# Designing an antibody for a charged, helical site on a transposase

How does an antibody hold a surface where acidic and basic side chains surround patches of exposed hydrophobic helix? Covering a nonpolar patch releases water, but covering a charge can be costly unless the binder supplies a partner. This site poses both problems. It belongs to a Mutator family transposase from Hyphomicrobiales, and the sequence may be just one domain of that protein.

Target sequence: MDKDVAIAILSLAKSTDDIIGKLYTEIERIVDKNLKAQFDKAVGDLMGTIARDLIFPIEKFYPDLTIDDQPNQARP

Starting antibody Fv: VH: EVQLVESGGGLVQPGGSLRLSCAASGFNLDDDLMHWVRQAPGKGLEWVASIFPEFELTYYADSVKGRFTISADTSKNTAYLQMNSLRAEDTAVYYCARDSFYRGLDYWGQGTLVTVSS VL: DIQMTQSPSSLSASVGDRVTITCRASQSIRFMVAWYQQKPGKAPKLLIYSARNLQSGVPSRFSGSRSGTDFTLTISSLQPEDFATYYCQQFRYWPLTFGQGTKVEIK

The predicted pose of the binder on its target:
């Protein structure tokens, strides 16, 4: 994997944080508690998949991409 | 049934070494992040180290970098914390905990006590 | 490092009271907060993840909320088994950090 491709994928994966936050905000408006819990779980699984299957594998190839960001490294 | 069982705690002199084990059952250790979190007597919780065994990724608190090593043996479904150059401030109950990615630390072991004292 | 400033450090309450515990993150951590309950001599138990998601098996009297960098754990009607120490924890950034804890005692 070329490093510029890894940087692009990592940037896009991190950018999903805003969309995920908006999903949780709208899901909070669901009155049916079972359906709300179902949607909350689905969003949690989406975040987990992005972290486990996109972000962590890139960190294995290029450990410096997440270390060089901040003294407090962002988790996936 | 998910279970985590820590072992290997005990009394050790400053400068000594100790190896903690975290035996996992009911899930595949390789699939999740595993954490060591410690709690000094009468104090709060402090994160120590983490491992993602699938990718051999490790993370350490600044207070333990260079002294502690986290590892995993996936054939035994067990994580380890090798603690070297131990200091009095390392005295704590050490917990291992599972992290299934954005689900918090959903399962914890019972803890194992490490006492570093002359 | 992200500081999680938890308040109050302790509180006294009666069975049936509404209890509110707050955590403030030193910078944005989005929704990446968990809440734990710990009883003496026991491991912490996860109550809330992602700021508001109730962990399976946790009673519905527990709830979590977020306003910017301010996070709240609420117990709507305190029960005898809820007397414990409560911790918030951020999991957005390394190192993972916990609040200092809130001890909830019987009045």
């Amino acid at each position: 994997m070329d490093k510029d491709v890894a940087i692009a994928i990592l940037s896009l994966a991190k950018s999903t944080d805003d969309i995920i936050g908006k999903l949780y905000t709208e899901i909070e408006r669901i009155v049916d508690k079972n359906l709300k819990a179902q949607f909350d779980k689905a969003v949690g699984d989406l975040m987990g998949t992005i972290a486990r299957d996109l972000i962590f594998p890139i960190e294995k190839f290029y450990p410096d991409l997440t270390i060089d960001d901040q003294p407090n490294q962002a988790r996936p | 049934e998910v279970q985590l069982v820590e072992s290997g705690g005990g009394l050790v002199q400053p400068g000594g070494s100790l190896r903690l084990s975290c035996a996992a059952s009911g899930f595949n250790l390789d699939d999740d992040l595993m954490h060591w979190v410690r709690q000094a007597p009468g104090k709060g919780l402090e994160w120590v180290a983490s491992i993602f065994p699938e990718f051999e990724l490790t993370y350490y608190a600044d207070s333990v970098k260079g002294r502690f090593t986290i590892s995993a043996d996936t054939s035994k479904n067990t994580a380890y914390l090798q603690m070297n150059s131990l200091r009095a401030e390392d005295t704590a109950v050490y917990y291992c905990a599972r992290d299934s990615f954005y689900r918090g630390l959903d399962y914890w072991g019972q803890g194992t006590l490490v006492t570093v004292s002359s | 490092d992200i500081q999680m400033t938890q308040s109050p450090s302790s509180l006294s309450a009666s069975v049936g009271d509404r209890v509110t515990i707050t955590c403030r993150a030193s910078q944005s951590i989005r929704f990446m907060v968990a809440w734990y309950q710990q009883k003496p001599g026991k491991a912490p138990k996860l109550l809330i993840y992602s700021a508001r998601n109730l962990q399976s098996g946790v009673p519905s009297r527990f709830s979590g909320s977020r306003s910017g960098t301010d996070f709240t754990l609420t117990i709507s009607s305190l029960q005898p088994e809820d007397f414990a120490t409560y911790y918030c924890q951020q999991f957005r950034y390394w190192p993972l950090t916990f609040g200092q804890g809130t001890k909830v005692e019987i009045k």

Residues are numbered sequentially along each chain, not by an antibody numbering scheme. Every structure and binding effect here is a computed estimate, not a measurement. Each variant is compared with the parent, the best design so far.

At the start, the heavy-chain loops gather around target R52 and F56. The light-chain loops reach from target D17 to D40 and also touch the target's C-terminal tail.

## Light-chain M32R + N53I

Is M32R + N53I worth making?

Result: Probably, yes. A gain in binding is predicted, and this variant becomes the parent.

In CDR-L1, M32 only grazes target D17 and M47, whereas arginine forms a salt bridge with D17. In CDR-L2, isoleucine keeps the asparagine's contact with target D40 and adds packing against target Y24. A cation meets an acid and a hydrocarbon meets a ring, so either mutation could be responsible.

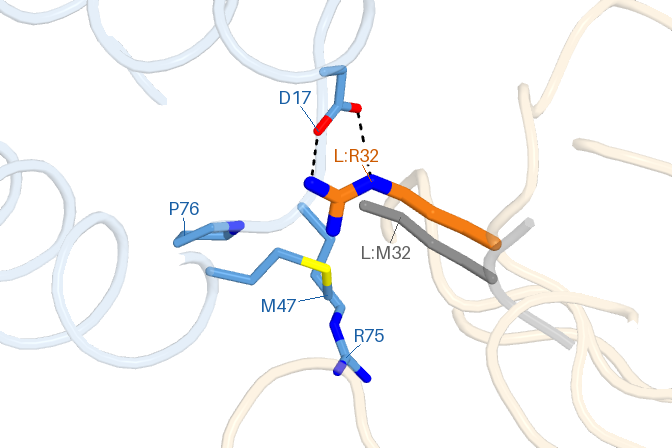
Light-chain M32R near target D17 and M47, with the old side chain gray, the new one orange and target residues blue. These views use one predicted model apiece and draw its polar contacts as dashes; some don't hold up in repeat predictions, and the text doesn't count them.

## Light-chain Y93N + W94R

Does Y93N + W94R push affinity up or down?

Result: Up, by prediction. Both mutations are carried forward.

These CDR-L3 aromatics lie against the target's tail, Y93 along N72 to A74 and W94 on R75. The new asparagine hardly reaches the tail, while the arginine forms salt bridges with target E59 and D68. Heavy-chain D99 loses its salt bridge to target R75. Pairing with two acids plausibly outweighs the lost tail contacts, though this variant cannot separate the two mutations.

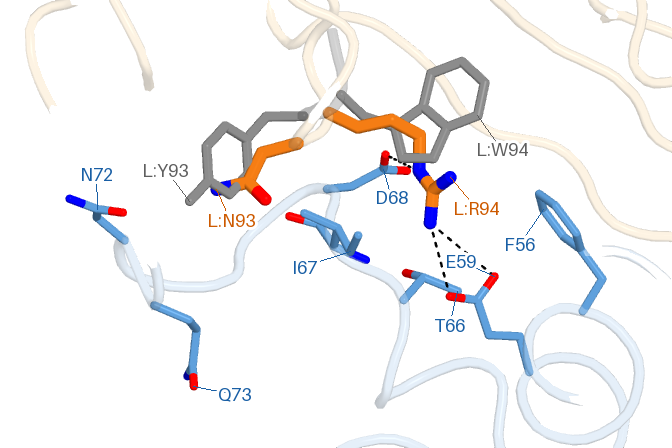
Light-chain Y93N + W94R with target E59, D68, N72 and Q73.

## Light-chain I53Y

Is I53Y predicted to be the better binder?

Result: No, it is predicted to be worse, and the parent stays.

Tyrosine lies against target Y24 and D40, as isoleucine does, but the binding pose moves. New hydrogen bonds appear elsewhere, while neighboring light-chain R52 loses its salt bridge to target D40. The ring may be too bulky to leave that pair in place.

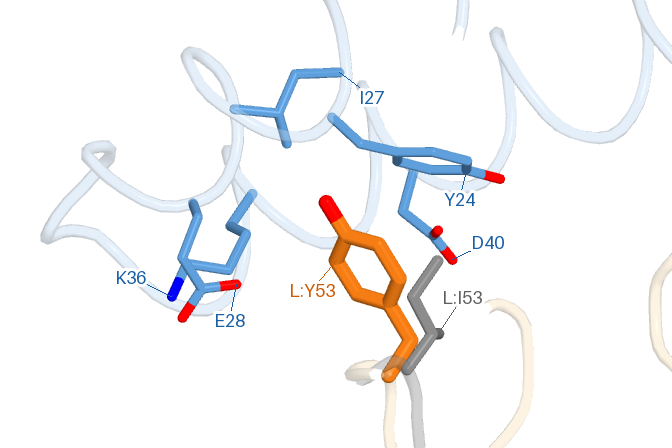
Light-chain I53Y among target Y24, E28 and D40.

## Light-chain F31L

Is F31L a worthwhile swap?

Result: Probably not. Binding is predicted to fall, so F31 is retained.

This CDR-L1 phenylalanine covers target D17, I20, G21, Y24 and M47. Leucine reaches only Y24, and light-chain S50 and I53 lose their packing on that residue. Glycine leaves room on a helix face for a flat ring, and the smaller leucine seems unable to cover the same area.

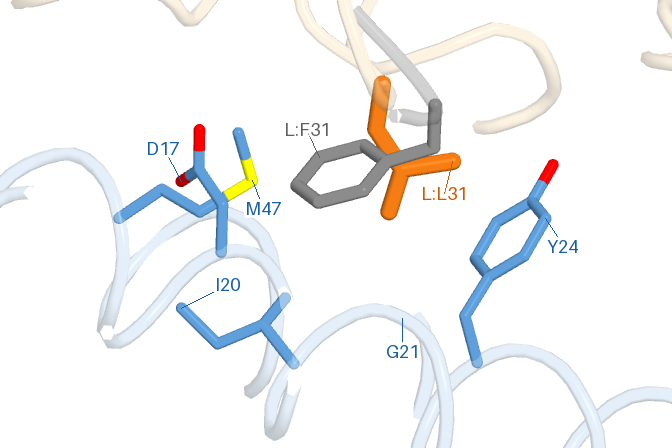
Light-chain F31L facing target D17, I20, G21, Y24 and M47.

## Light-chain S28T

Which way does S28T move affinity?

Result: Neither way, the prediction suggests. The parent is unchanged.

S28 in CDR-L1 touches target A74, and threonine has no lasting contact with the target. This touch on the tail appears to contribute little.

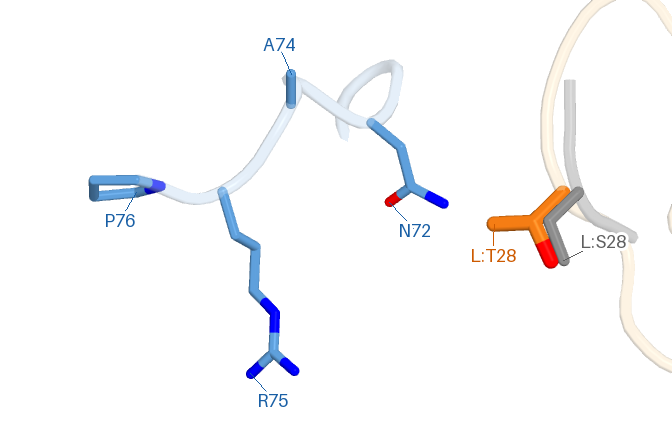
Light-chain S28T near target N72, A74 and R75.

## Heavy-chain F52V

Is the F52V variant expected to outperform its parent?

Result: Yes, it is predicted to bind better and becomes the parent.

In CDR-H2, valine keeps the phenylalanine's contact with target F56. The gains come elsewhere: heavy-chain F55 packs against target R52 and makes a backbone hydrogen bond to target K60, and light-chain R94 hydrogen-bonds to target T66. A smaller side chain may let its neighbors settle closer to the helix.

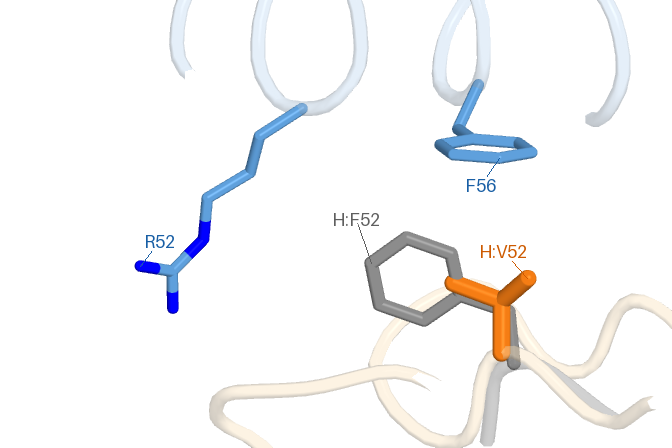
Heavy-chain F52V beside target R52 and F56.

## Light-chain R94F

Would R94F be worth adopting?

Result: Probably not. A large loss of binding is predicted, and R94 stays.

Phenylalanine preserves the packing and backbone hydrogen bond with target D68. It cannot reproduce the arginine's salt bridges to target E59 and D68 or its hydrogen bond to T66. Because this is a single mutation, it is good evidence that this acidic spot favors a positive, hydrogen-bonding side chain over bulk alone.

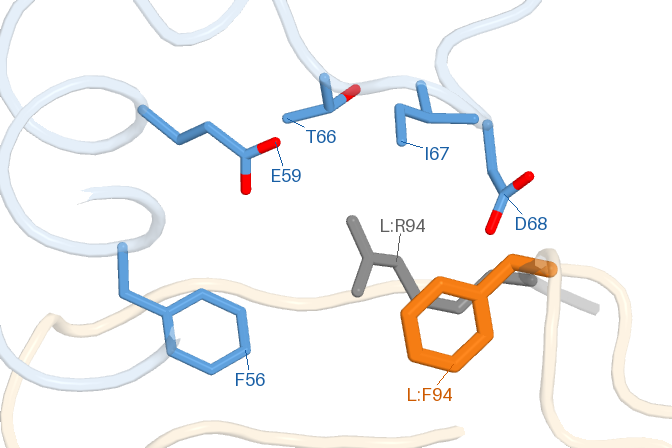
Light-chain R94F with target E59, T66 and D68.

## Light-chain R30T

Does R30T raise or lower affinity?

Result: Neither, it seems. Predicted binding is about the same, and the parent stands.

R30 in CDR-L1 has a salt bridge to target D18 and hydrogen bonds to target N72 and A74. Threonine keeps only the packing against target D17. The contacts do not explain why so little changes, although exposed polar pairs often gain little over contact with water.

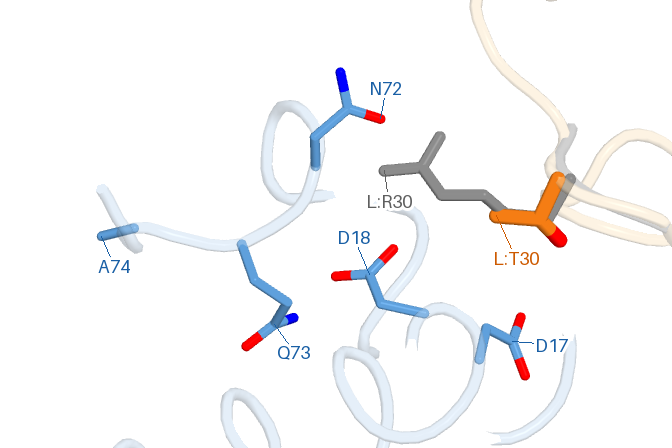
Light-chain R30T near target D17, D18, N72 and A74.

## Heavy-chain Y102R + light-chain R92L

Is Y102R + R92L predicted to be the stronger binder?

Result: No, it is predicted to be weaker, and neither mutation is kept.

In CDR-H3, Y102 rests on target A51 and F56, while arginine touches only F56. In CDR-L3, leucine removes a possible repulsion from target K14, but also R92's salt bridge to target D17 and hydrogen bond to N72. Light-chain N93 and R94 lose hydrogen bonds too. Lost packing, lost polar contacts or both could be to blame.

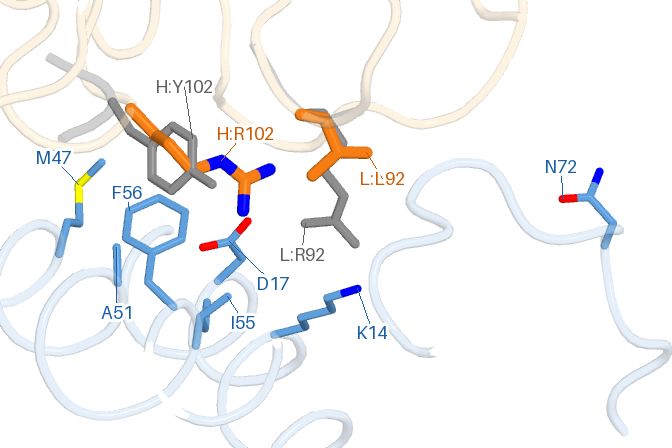
Heavy-chain Y102R + light-chain R92L with target K14, D17, A51 and F56.

## Heavy-chain N28T + F101Y + light-chain R30T + L96F

Is it worth combining heavy-chain N28T + F101Y with light-chain R30T + L96F?

Result: Probably, yes. Binding is predicted to improve, and all four enter the parent.

Heavy-chain position 28 and light-chain position 96 have no persistent target contact before or after. In CDR-H3, Y101 keeps the phenylalanine's packing on target G48 and F56 but loses target R52. T30 again keeps only target D17. Light-chain R52 gains packing on target Y24 and light-chain R92 bonds to the backbone of target K14, while heavy-chain R103 loses its salt bridge to target D45.

These contacts offer no clear explanation. R30T alone was predicted to be neutral, and the other three are not tested separately.

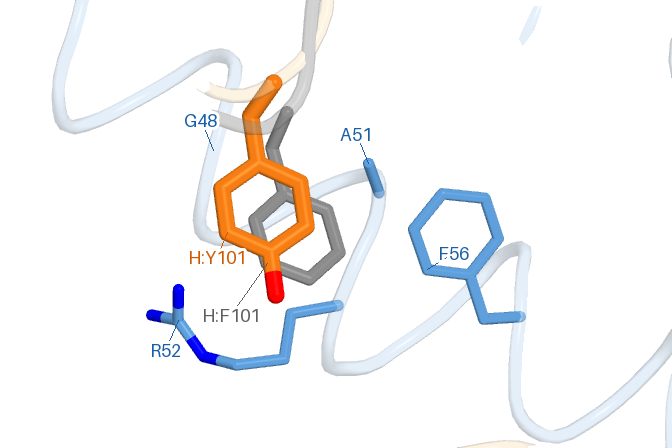
Heavy-chain F101Y with target G48, R52 and F56.

## Heavy-chain Y102N + light-chain F31Y

Does Y102N + F31Y send affinity up or down?

Result: Down, according to the prediction. The parent stays.

Asparagine at heavy-chain 102 loses the tyrosine's hold on target F56. Light-chain Y31 keeps all the phenylalanine's packing and adds a hydrogen bond to target D17. Lost packing on F56 is the more obvious suspect, but the cost of burying a new hydroxyl cannot be excluded.

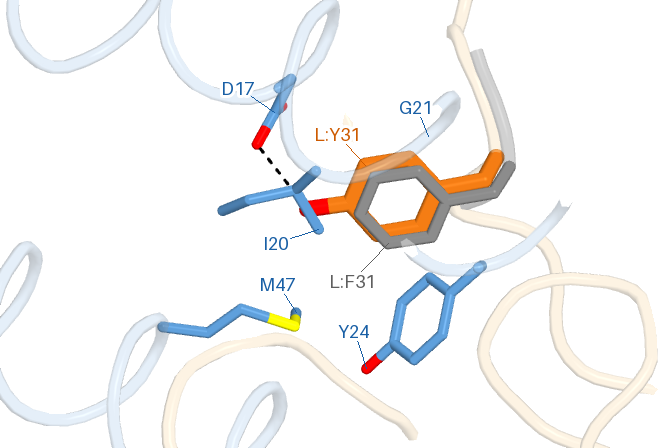
Light-chain F31Y facing target D17, I20, G21, Y24 and M47.

## Light-chain I53Y in the current parent

Is I53Y predicted to be the better binder in this background?

Result: No, it is again predicted to be worse, and I53 remains.

Tyrosine keeps the contacts with target Y24 and D40 and adds a hydrogen bond to the Y24 backbone. However, light-chain R52 loses its packing on Y24 and, once more, its salt bridge to D40. The same lost bridge in two parents supports the idea that a ring here disturbs its neighbor.

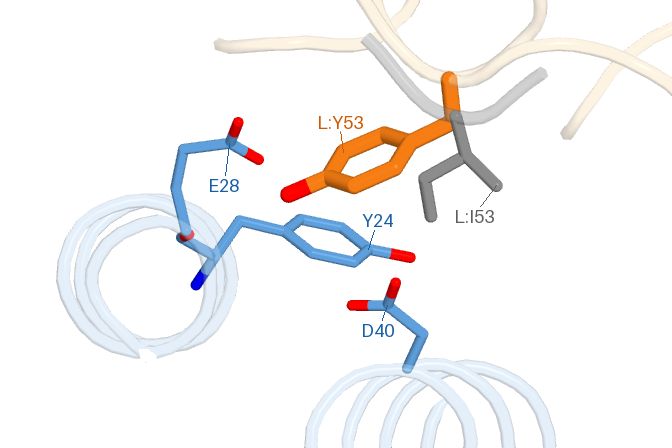
Light-chain I53Y beside target Y24, E28 and D40.

## Heavy-chain R103E + light-chain T30L

Is there anything to gain from R103E + T30L?

Result: Not for binding, where little change is expected. The parent is kept.

Reversing the charge at this CDR-H3 position trades a contact with target G44 for one with target M47. Light-chain L30 touches target D18 as well as D17. Both positions appear tolerant, although opposing effects could be cancelling.

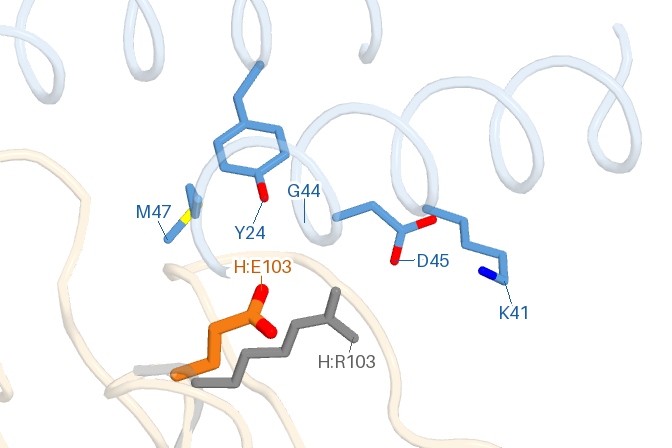
Heavy-chain R103E near target G44, D45 and M47.

## Heavy-chain F55E + R103Q + light-chain S28R + R94L

Where does affinity go with heavy-chain F55E + R103Q and light-chain S28R + R94L?

Result: Sharply down, by prediction. None of the four is carried forward.

Heavy-chain F55 spans target R52, F56, P57 and K60, whereas glutamate touches only F56. Light-chain L94 contacts target T66 but gives up both of the arginine's salt bridges. Heavy-chain Q103 moves from target G44 to M47, and light-chain R28 gains a salt bridge to target D18. The pose shifts, and heavy-chain E56 loses its bridge to target K60.

Given the R94F result, losing R94 is a likely cause. F55E may add to the damage.

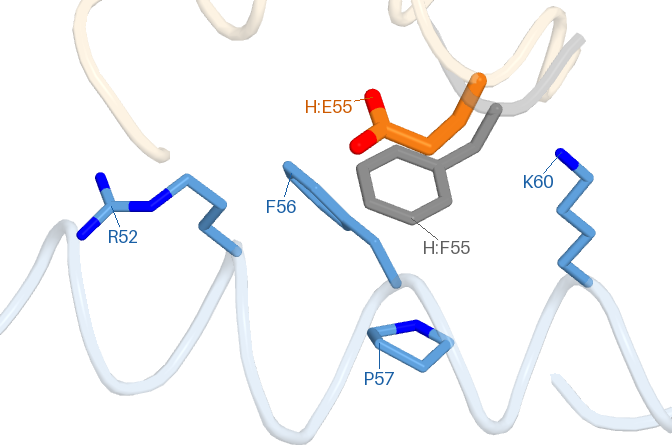
Heavy-chain F55E with target R52, F56, P57 and K60.

## Light-chain S50R

Is the S50R variant predicted to bind better?

Result: No, it is predicted to be comparable, so S50 stays.

Serine in CDR-L2 touches target Y24. Arginine adds a hydrogen bond to Y24 and reaches target M47, while heavy-chain R103 loses contact with target G44. The new charge finds no acidic partner, which may explain why extra contacts bring no clear benefit.

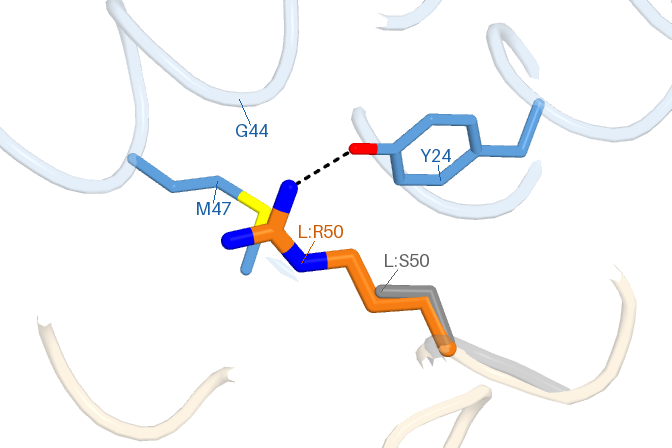
Light-chain S50R near target Y24, G44 and M47.

## Heavy-chain R103N + light-chain I53E

Is R103N + I53E worth making?

Result: Probably not. Weaker binding is predicted, and the parent stands.

Heavy-chain N103 trades target G44 for M47, as glutamate did in a neutral variant. Light-chain E53 still touches target Y24 and gains a salt bridge to target K36, but it sits near the negative charges of target E28 and D40. Light-chain R52 loses its hold on Y24 and D40. An acid placed among acids is the likelier culprit, though it is not tested alone.

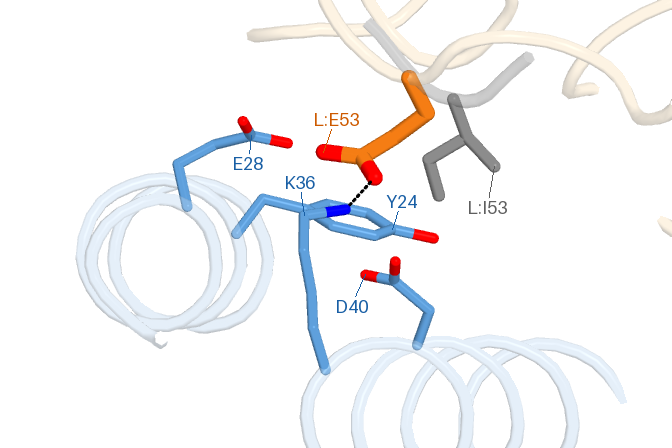
Light-chain I53E among target Y24, E28, K36 and D40.

## The best design

The best design carries heavy-chain N28T + F52V + F101Y and light-chain R30T + M32R + N53I + Y93N + W94R + L96F. It is predicted to bind far better than the starting antibody, and its interface is modelled with confidence.

Final sequence: VH: EVQLVESGGGLVQPGGSLRLSCAASGFTLDDDLMHWVRQAPGKGLEWVASIVPEFELTYYADSVKGRFTISADTSKNTAYLQMNSLRAEDTAVYYCARDSYYRGLDYWGQGTLVTVSS VL: DIQMTQSPSSLSASVGDRVTITCRASQSITFRVAWYQQKPGKAPKLLIYSARILQSGVPSRFSGSRSGTDFTLTISSLQPEDFATYYCQQFRNRPFTFGQGTKVEIK

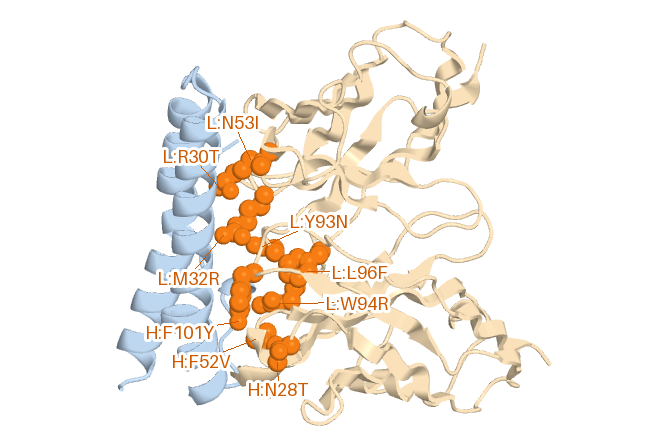
The final complex, with the target pale blue, the binder pale orange and side chains that differ from the start as orange spheres.

## What this target wants from a binder

The predictions favor arginine aimed at particular acids. The clearest case is light-chain R94, between target E59 and D68. Light-chain R32 and R92 pair with target D17, and light-chain R52 with target D40, although none of these three is changed in isolation. Charge seems to matter much less at light-chain 30 and 50 and heavy-chain 103.

They also favor nonpolar cover, sized to fit, on two patches. Around target G21 and Y24, that means a broad ring at light-chain 31 and a compact hydrophobic residue at light-chain 53. Around target F56, the best design has aromatics at heavy-chain 55, 101 and 102, and valine is preferred to phenylalanine at heavy-chain 52.

The predictions argue against a nonpolar residue at light-chain 94, leucine at light-chain 31 and tyrosine at light-chain 53. More tentatively, they discourage an acid near target E28 and D40, or removing the rings at heavy-chain 55 and 102. A new hydrogen bond or salt bridge is best judged alongside what its neighbors lose.